A minibinder for a bacterial heme NO-binding domain protein

The site on this bacterial heme NO-binding domain-containing protein is rich in aliphatic and aromatic side chains, interspersed with polar and charged groups. The chemical problem for a 66-residue helical minibinder was to cover nonpolar surface without leaving polar groups buried and unpaired. All structures and binding effects described here were computed, not measured.

Target sequence: MSAVQGIILDELEKYVGRELGEPGLSRMRGLTGRGEGGYRFDSSYPDEEVHLIVRGVAEATGKAPEAILEAFAEAMVPGLLGVYGFLVNPRWSFLDLIVNTEGVIHKGVRVTSTSAKPPAIQAERVGPEAVTIFYRSRRKLCSVAKGIVRGAAAHYRVAVTITEDSCMLRGDSECVITVNAQD

Starting binder: SERAELRAFAGEAFRDPEFRRAHERGDEEGFREIERFMKAFGVNFSVKTFYKFLAEEMAEALFSIQ

Here is the predicted structure of the unmutated complex.
């Protein structure tokens, strides 16, 4: 059973508030069955709540769910950095952050949850200003990966071009995403 | 367990603006404030143990959205 941490849903609630205002928040709370009060850091919530909310925003805005996920993922990066920014080496460049995030995920995740499975995400330098991200997961959330890259780029004030050489949403075996930084 | 206590503490602490400010300082004064918050909550862990726990929670959070 797939679950997400409460910080993710808290950020999604803030995103809905910014995009759709109080009527959107009221609709979101009706869809999830949760009242005012948001989500707890110490809790996990079913993935289905994310899907319900994203579908609701897509219906309200006319945007594709994938576009909503990318925009949300971009918007949540400042909130994640507010809690987890102490883990970011201050000497890292933007591309250093991207490459090192994969290593932090693998080091921090408990062995029983990841040790028997291929990594969902890997990143490697492919040029002085380029990193390629390899993402494979049954969740098929390439849009979230792209959004996080854009949010991190905004944090570093780096212009980026993102190209997708393959995509599981098109039937490929994995998503291959190349990030070119423009200083 | 230690982890369960740390999760319960974090769940309440990050709702408090004063705690968030102490956390964002990232210096010895901020760390002393975090220790005070932990003691007031009824847990007695080092700041190092708390931040190790947060690093593990970050990895789980990022993994959960992949």
């Amino acid at each position: 059973m797939s679950a997400v941490q409460g910080i993710i849903l808290d950020e999604l609630e803030k995103y809905v508030g910014r995009e759709l205002g109080e009527p959107g928040l009221s609709r979101m709370r009706g869809l999830t069955g949760r009242g005012e009060g948001g989500y707890r850091f110490d809790s996990s919530y079913p993935d289905e709540e994310v899907h319900l909310i994203v579908r609701g925003v897509a219906e309200a805005t006319g945007k594709a769910p994938e576009a909503i996920l990318e925009a949300f993922a971009e918007a949540m990066v400042p909130g994640l950095l507010g809690v987890y920014g102490f883990l970011v080496n201050p000497r890292w460049s933007f591309l250093d952050l991207i490459v090192n995030t994969e290593g932090v995920i693998h080091k921090g995740v408990r062995v029983t949850s990841t040790s028997a499975k291929p990594p969902a995400i890997q990143a490697e330098r492919v040029g002085p200003e380029a990193v390629t991200i390899f993402y494979r997961s049954r969740r098929k959330l390439c849009s979230v990966a792209k959004g996080i890259v854009r949010g991190a780029a905004a944090h570093y004030r780096v212009a980026v071009t993102i190209t997708e050489d393959s995509c599981m949403l098109r039937g490929d075996s994995e998503c291959v995403i190349t990030v070119n930084a423009q200083d | 367990s230690e982890r369960a206590e740390l999760r319960a503490f974090a769940g309440e602490a990050f709702r408090d603006p004063e705690f968030r400010r102490a956390h964002e300082r990232g210096d010895e004064e901020g760390f002393r404030e975090i220790e005070r918050f932990m003691k007031a909550f009824g847990v007695n862990f080092s700041v190092k143990t708390f931040y190790k726990f947060l690093a593990e929670e970050m990895a789980e959070a990022l993994f959960s959205i992949q």

Each candidate was made from, and compared with, the best design so far, called the parent sequence. All replacements were in the binder.

Candidate 1. M58F changed a methionine in helix 4 of the starting binder, which had no reliably predicted binding position. The modelled interface improved, and the replacement was kept. Phe58 lay against target Tyr84, Leu87 and Val104, where a rigid nonpolar ring probably offered a better-defined fit than flexible methionine.

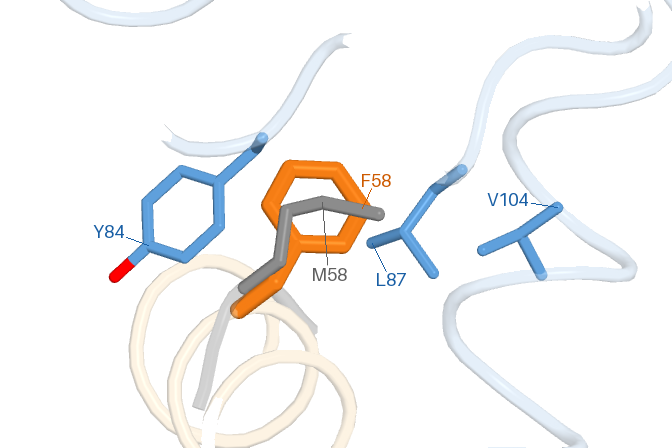
M58F with target Tyr84, Leu87 and Val104, showing the old side chain in gray, the new one in orange and target residues in blue. In every panel, a dashed line is a polar contact in that particular model; the text goes by what most predictions agree on, which may be fewer bonds.

Candidate 2. Q66L replaced the C-terminal glutamine, which touched target Ala120 and hydrogen-bonded to its backbone. The modelled interaction became much stronger, and Leu66 was carried forward. Its side chain met target Tyr135, Val144 and Ala145, while its backbone hydrogen-bonded to Tyr135 and Ser137. Binder Phe63 also gained target Pro118, Pro119 and a backbone hydrogen bond to Arg139. Leucine apparently seated the whole tail in nonpolar surroundings.

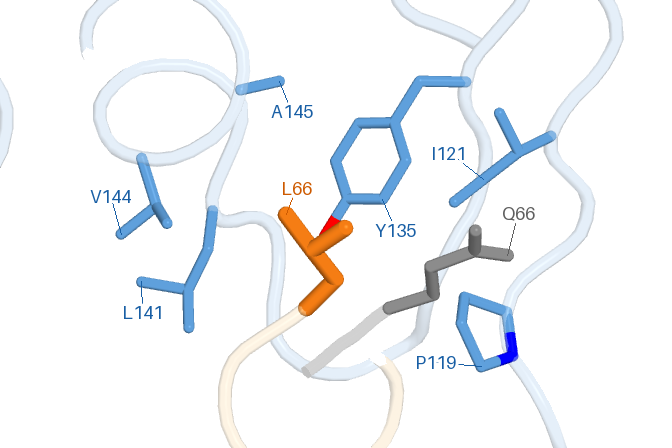
Q66L, with the old binder laid onto the new pose, beside target Tyr135, Val144 and Ala145.

Candidate 3. E57D shortened a helix 4 glutamate that only grazed target Gln5 and Tyr84. The modelled interface improved, so this became the parent sequence. Asp57 rested on target Phe41 and Tyr84 and hydrogen-bonded to the tyrosine, suggesting that the shorter chain placed its carboxylate better.

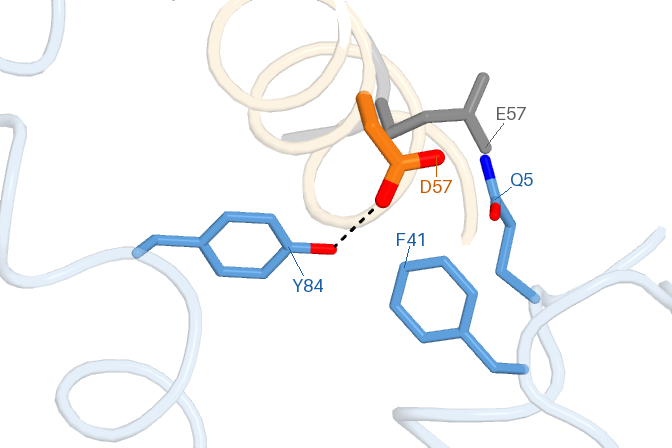
E57D with target Gln5, Phe41 and Tyr84.

Candidate 4. F14H altered a helix 1 ring that lay on target Val83. The modelled interaction was far weaker, and the candidate was dropped. His14 still touched Val83 and added target Phe41, but binder His23 exchanged its hydrogen bond to the target backbone at Val83 for one at Gly85, and binder Glu12 lost a salt bridge to target Arg40. The polar imidazole may have suited these nonpolar neighbors poorly.

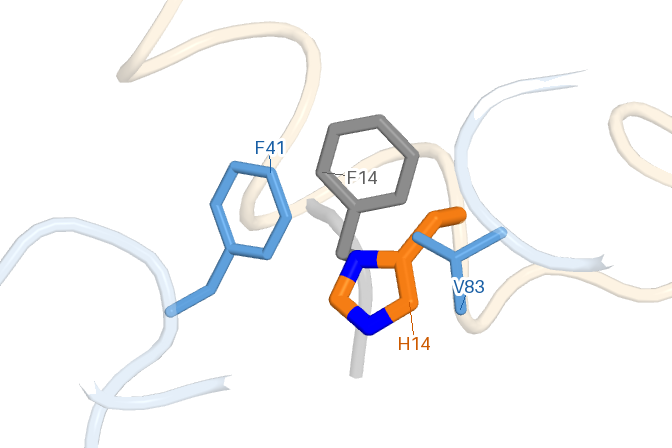
F14H with target Phe41 and Val83.

Candidate 5. E56P replaced a helix 4 glutamate resting on target Val111 and Thr112. The modelled interface deteriorated sharply, leaving the parent sequence in place. No dependable pose remained. Proline lacks the amide hydrogen needed within a helix and probably distorted the main binding segment.

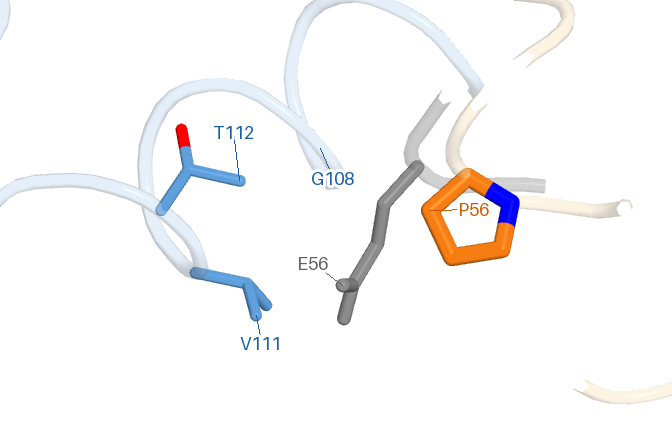
E56P with target Gly108, Val111 and Thr112.

Candidate 6. F53V and F63Y were combined in helix 4. Phe53 had no persistent target contact, while Phe63 touched target Ile105, Val109, Pro118 and Pro119 and bonded through its backbone to Arg139. The modelled interaction grew stronger, and both were retained. Tyr63 preserved those contacts, Val53 remained unengaged, and binder Ala59 gained target Val109. The contacts did not reveal which replacement helped.

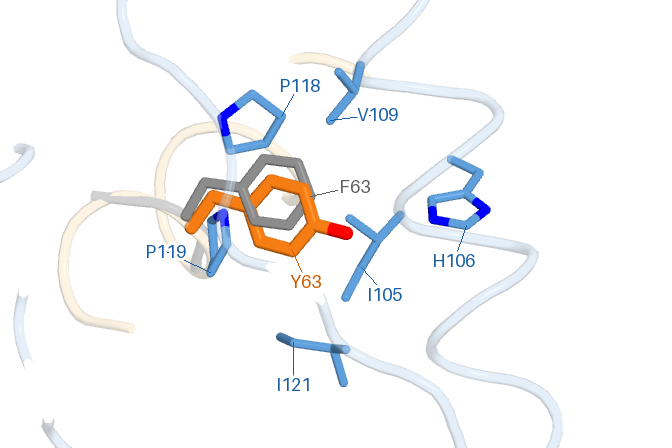
F63Y with target Ile105, Val109, Pro118 and Pro119.

Candidate 7. L66F enlarged the terminal residue, then in contact with target Ile121, Tyr135, Val144 and Ala145. The modelled interaction weakened, and leucine stayed. Phe66 additionally reached target Ile105 and Ile148 but lost the backbone hydrogen bonds to Tyr135 and Ser137, while binder Ala59 left target Ile105 and Val109. The ring's bulk likely displaced the tail and adjoining helix.

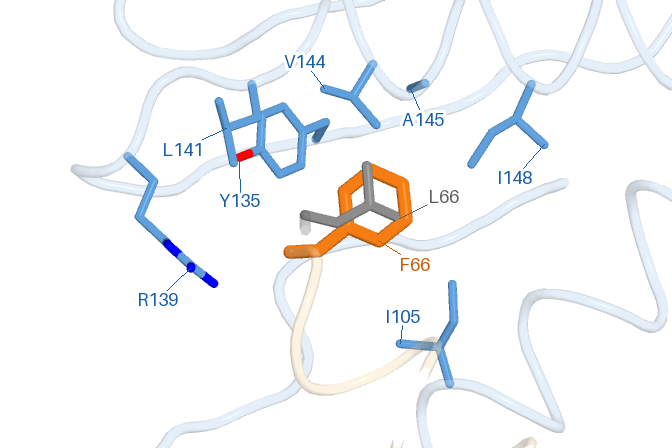
L66F with target Ile105, Tyr135, Val144, Ala145 and Ile148.

Candidate 8. E60S trimmed a helix 4 glutamate that leaned on target Thr112. The modelled interface was essentially unchanged, and the replacement was not adopted. Ser60 only brushed target Gln5 and Thr112, so the glutamate's contact seemed dispensable.

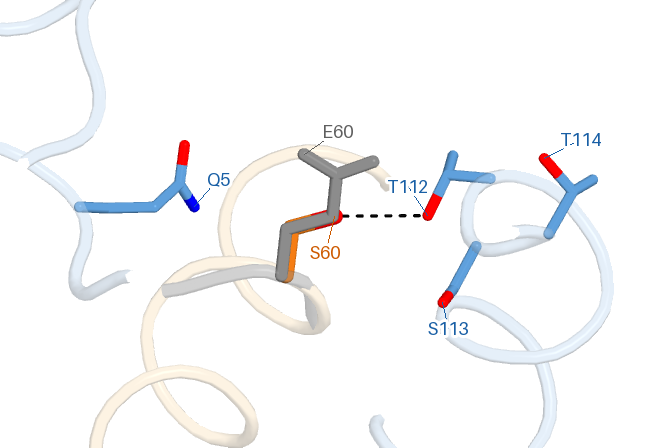
E60S with target Gln5 and Thr112.

Candidate 9. A10I, F58H and I65L were made together. In helix 1, Ala10 touched target Phe41; in helix 4, Phe58 met target Tyr84, Leu87 and Val104, and Ile65 met Ile8, Val50 and Val144. The modelled interface deteriorated greatly, and none was kept. Ile10 scarcely reached Phe41, His58 kept the same neighbors, and Leu65 traded Val50 for Met76. Crowding at position 10 or polarity at 58 could have contributed, but the effects were not separated.

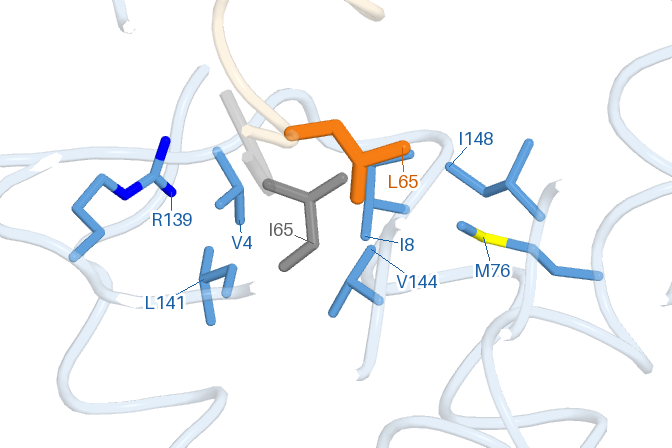
I65L with target Ile8, Met76 and Val144.

Candidate 10. F58H alone changed the ring lying on target Tyr84, Leu87 and Val104. The modelled interaction became far weaker, so Phe58 remained. The binder no longer had a well-defined pose, suggesting that this patch needed a nonpolar ring. This replacement could by itself have accounted for the previous result.

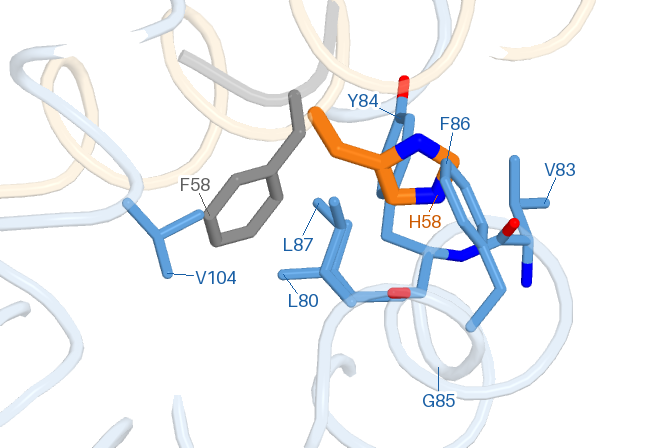
F58H, with the variant laid onto the earlier design's pose, beside target Tyr84, Leu87 and Val104.

Candidate 11. L54M, A55V and E60Q all fell in helix 4, where Leu54 touched target Phe86, Ala55 skimmed Phe86, Leu87 and Gly108, and Glu60 touched Thr112. The modelled interface deteriorated, and the set was discarded. Met54 added Tyr84, Val55 settled on Phe86 and Leu87, and Gln60 hydrogen-bonded to Thr112. However, binder Ala59 lost target Val109 and binder Tyr63 lost target Ile105, so local gains may have shifted the rest of the helix.

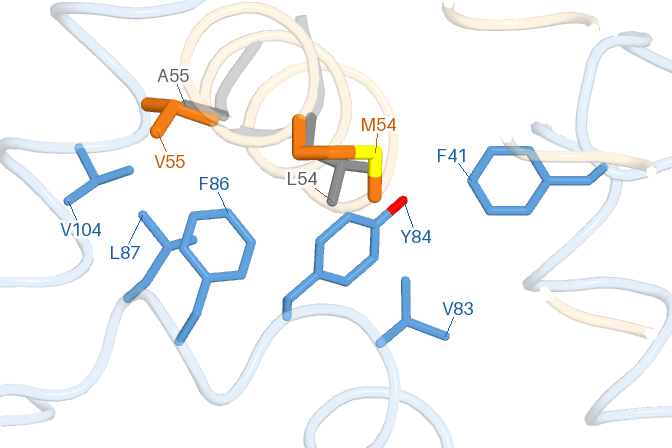
L54M and A55V with target Tyr84, Phe86 and Leu87.

Candidate 12. E56D and I65L changed helix 4 residues touching, respectively, target Val111 and the group of Ile8, Val50 and Val144. A weaker modelled interaction resulted, and the parent sequence stood. Asp56 formed a salt bridge with target Lys107 and the Leu65 backbone bonded to target Arg139, but Leu65 missed Val50, and binder Ala59 left target Ile105, Gly108 and Val109. Lost packing plausibly outweighed the polar gains, though neither replacement could be singled out.

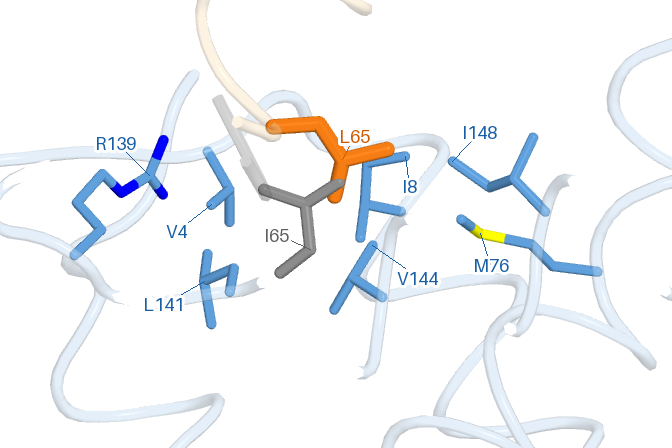
I65L with target Ile8, Arg139 and Val144.

Candidate 13. R7D, E56L and A59M were combined. Arg7, in helix 1, hydrogen-bonded to target Gln5 and the backbone of Phe41 and Asp42; Glu56 touched target Val111; and Ala59 sat against target Ile105, Gly108 and Val109. The modelled interaction weakened greatly, and all were rejected. Asp7 and Leu56 made only glancing contact, while Met59 met target Val104 and Gly108. An acid near target Asp42 and extra bulk at position 59 were both possible causes.

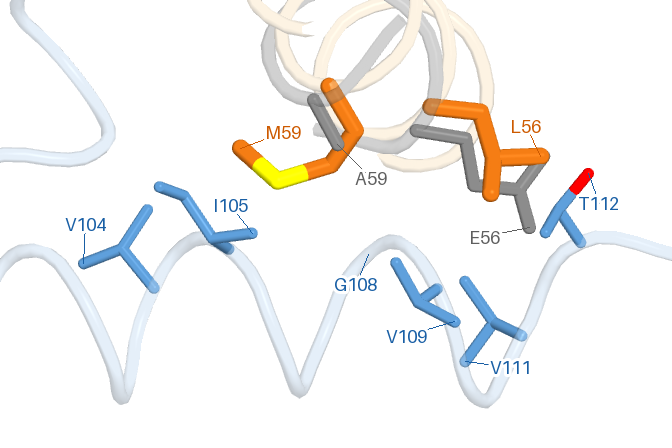
A59M and E56L with target Val104, Gly108, Val111 and Thr112.

Candidate 14. A10P replaced the helix 1 alanine lying on target Phe41. The modelled interface deteriorated severely, and alanine was retained. Pro10 hardly touched Phe41, and binder Arg7 and Asp57 lost their contacts with it too. Proline probably disturbed the helix at this close approach.

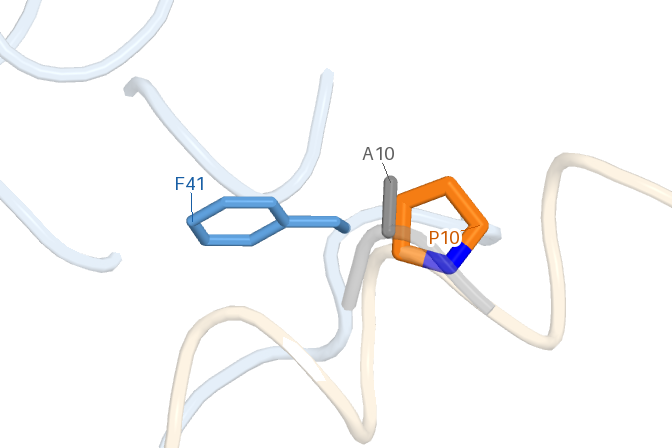
A10P with target Phe41.

Candidate 15. R20K exchanged a helix 2 residue with no lasting target contact. The modelled interaction stayed about level, and the parent sequence was kept. Lys20 was equally unengaged, as might be expected of a charge-preserving change outside the interface.

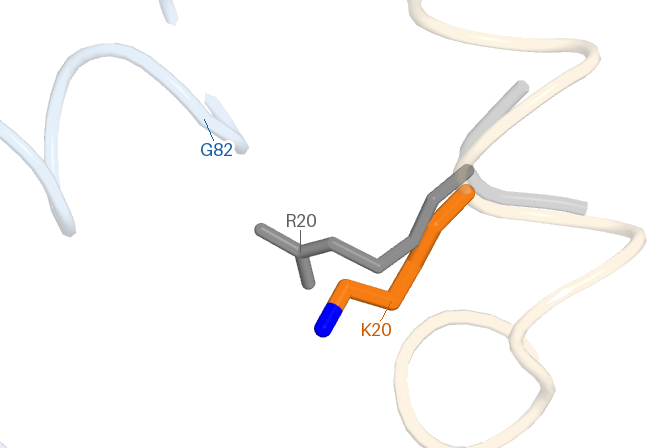
R20K with target Gly82.

Candidate 16. E24A, F31N and Y51K spanned helices 2, 3 and 4. Only Tyr51 had a steady target contact, with Phe86. The modelled interface improved, and all three were carried forward. Lys51 still lay on Phe86, presumably through its aliphatic stem, while Ala24 and Asn31 stayed off the target. Binder Ala55 gained target Leu87, and binder Arg3 and Glu56 reached target Arg110. The benefit may have been indirect and could not be assigned to one replacement.

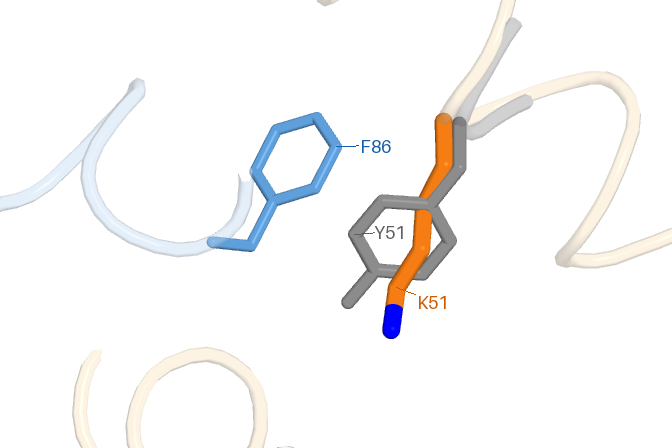
Y51K with target Phe86.

Candidate 17. R7K replaced the helix 1 arginine bonded to target Gln5 and the backbone of Phe41 and Asp42. The modelled interaction was little changed, so Arg7 stayed. Lys7 lost those hydrogen bonds but still rested on Asp42. The bonds thus seemed inessential, at least when the positive charge was preserved.

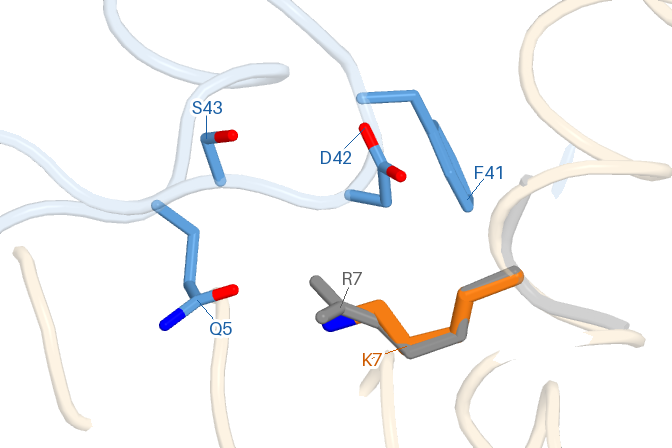
R7K with target Gln5, Phe41 and Asp42.

Candidate 16 was the best overall, with a confidently predicted interface far better than the start. It carried E24A, F31N, Y51K, F53V, E57D, M58F, F63Y and Q66L.

Final binder: SERAELRAFAGEAFRDPEFRRAHARGDEEGNREIERFMKAFGVNFSVKTFKKVLAEDFAEALYSIL

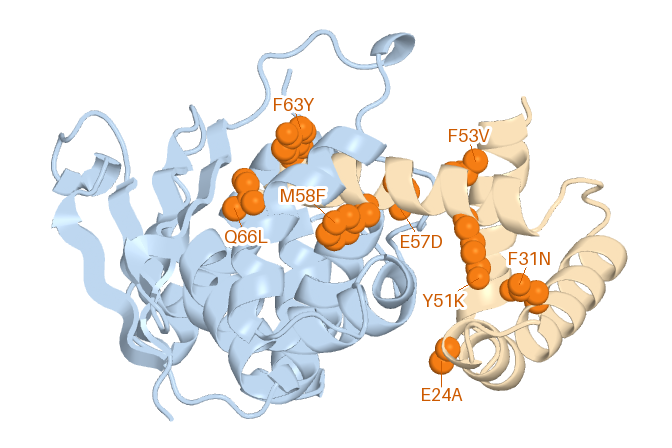
The final complex, with the target pale blue, the binder pale orange and side chains differing from the start as orange spheres.

The predictions favored an interface carried by helix 4 and the tail. Its clearest anchors were Phe58, against target Tyr84, Leu87 and Val104, and Leu66, against target Tyr135, Val144 and Ala145 with backbone hydrogen bonds to Tyr135 and Ser137. Between them, a short acid at binder position 57 suited target Tyr84. The best design also held small Ala59 against target Gly108, an aromatic ring at 63 over target Pro118 and Pro119, and Ile65 by target Val50, although these positions were never varied alone. In helix 1, the models preferred Ala10 beside target Phe41 and Phe14 on target Val83, and accepted arginine or lysine at 7. Binder positions 20 and 60 tolerated lysine and serine, respectively.

The predictions disfavored histidine at binder positions 14 and 58, proline at 10 and 56, and phenylalanine at 66. New contacts, even a salt bridge, did not improve the modelled interface in candidates where helix 4 lost packing against target Ile105 and Val109.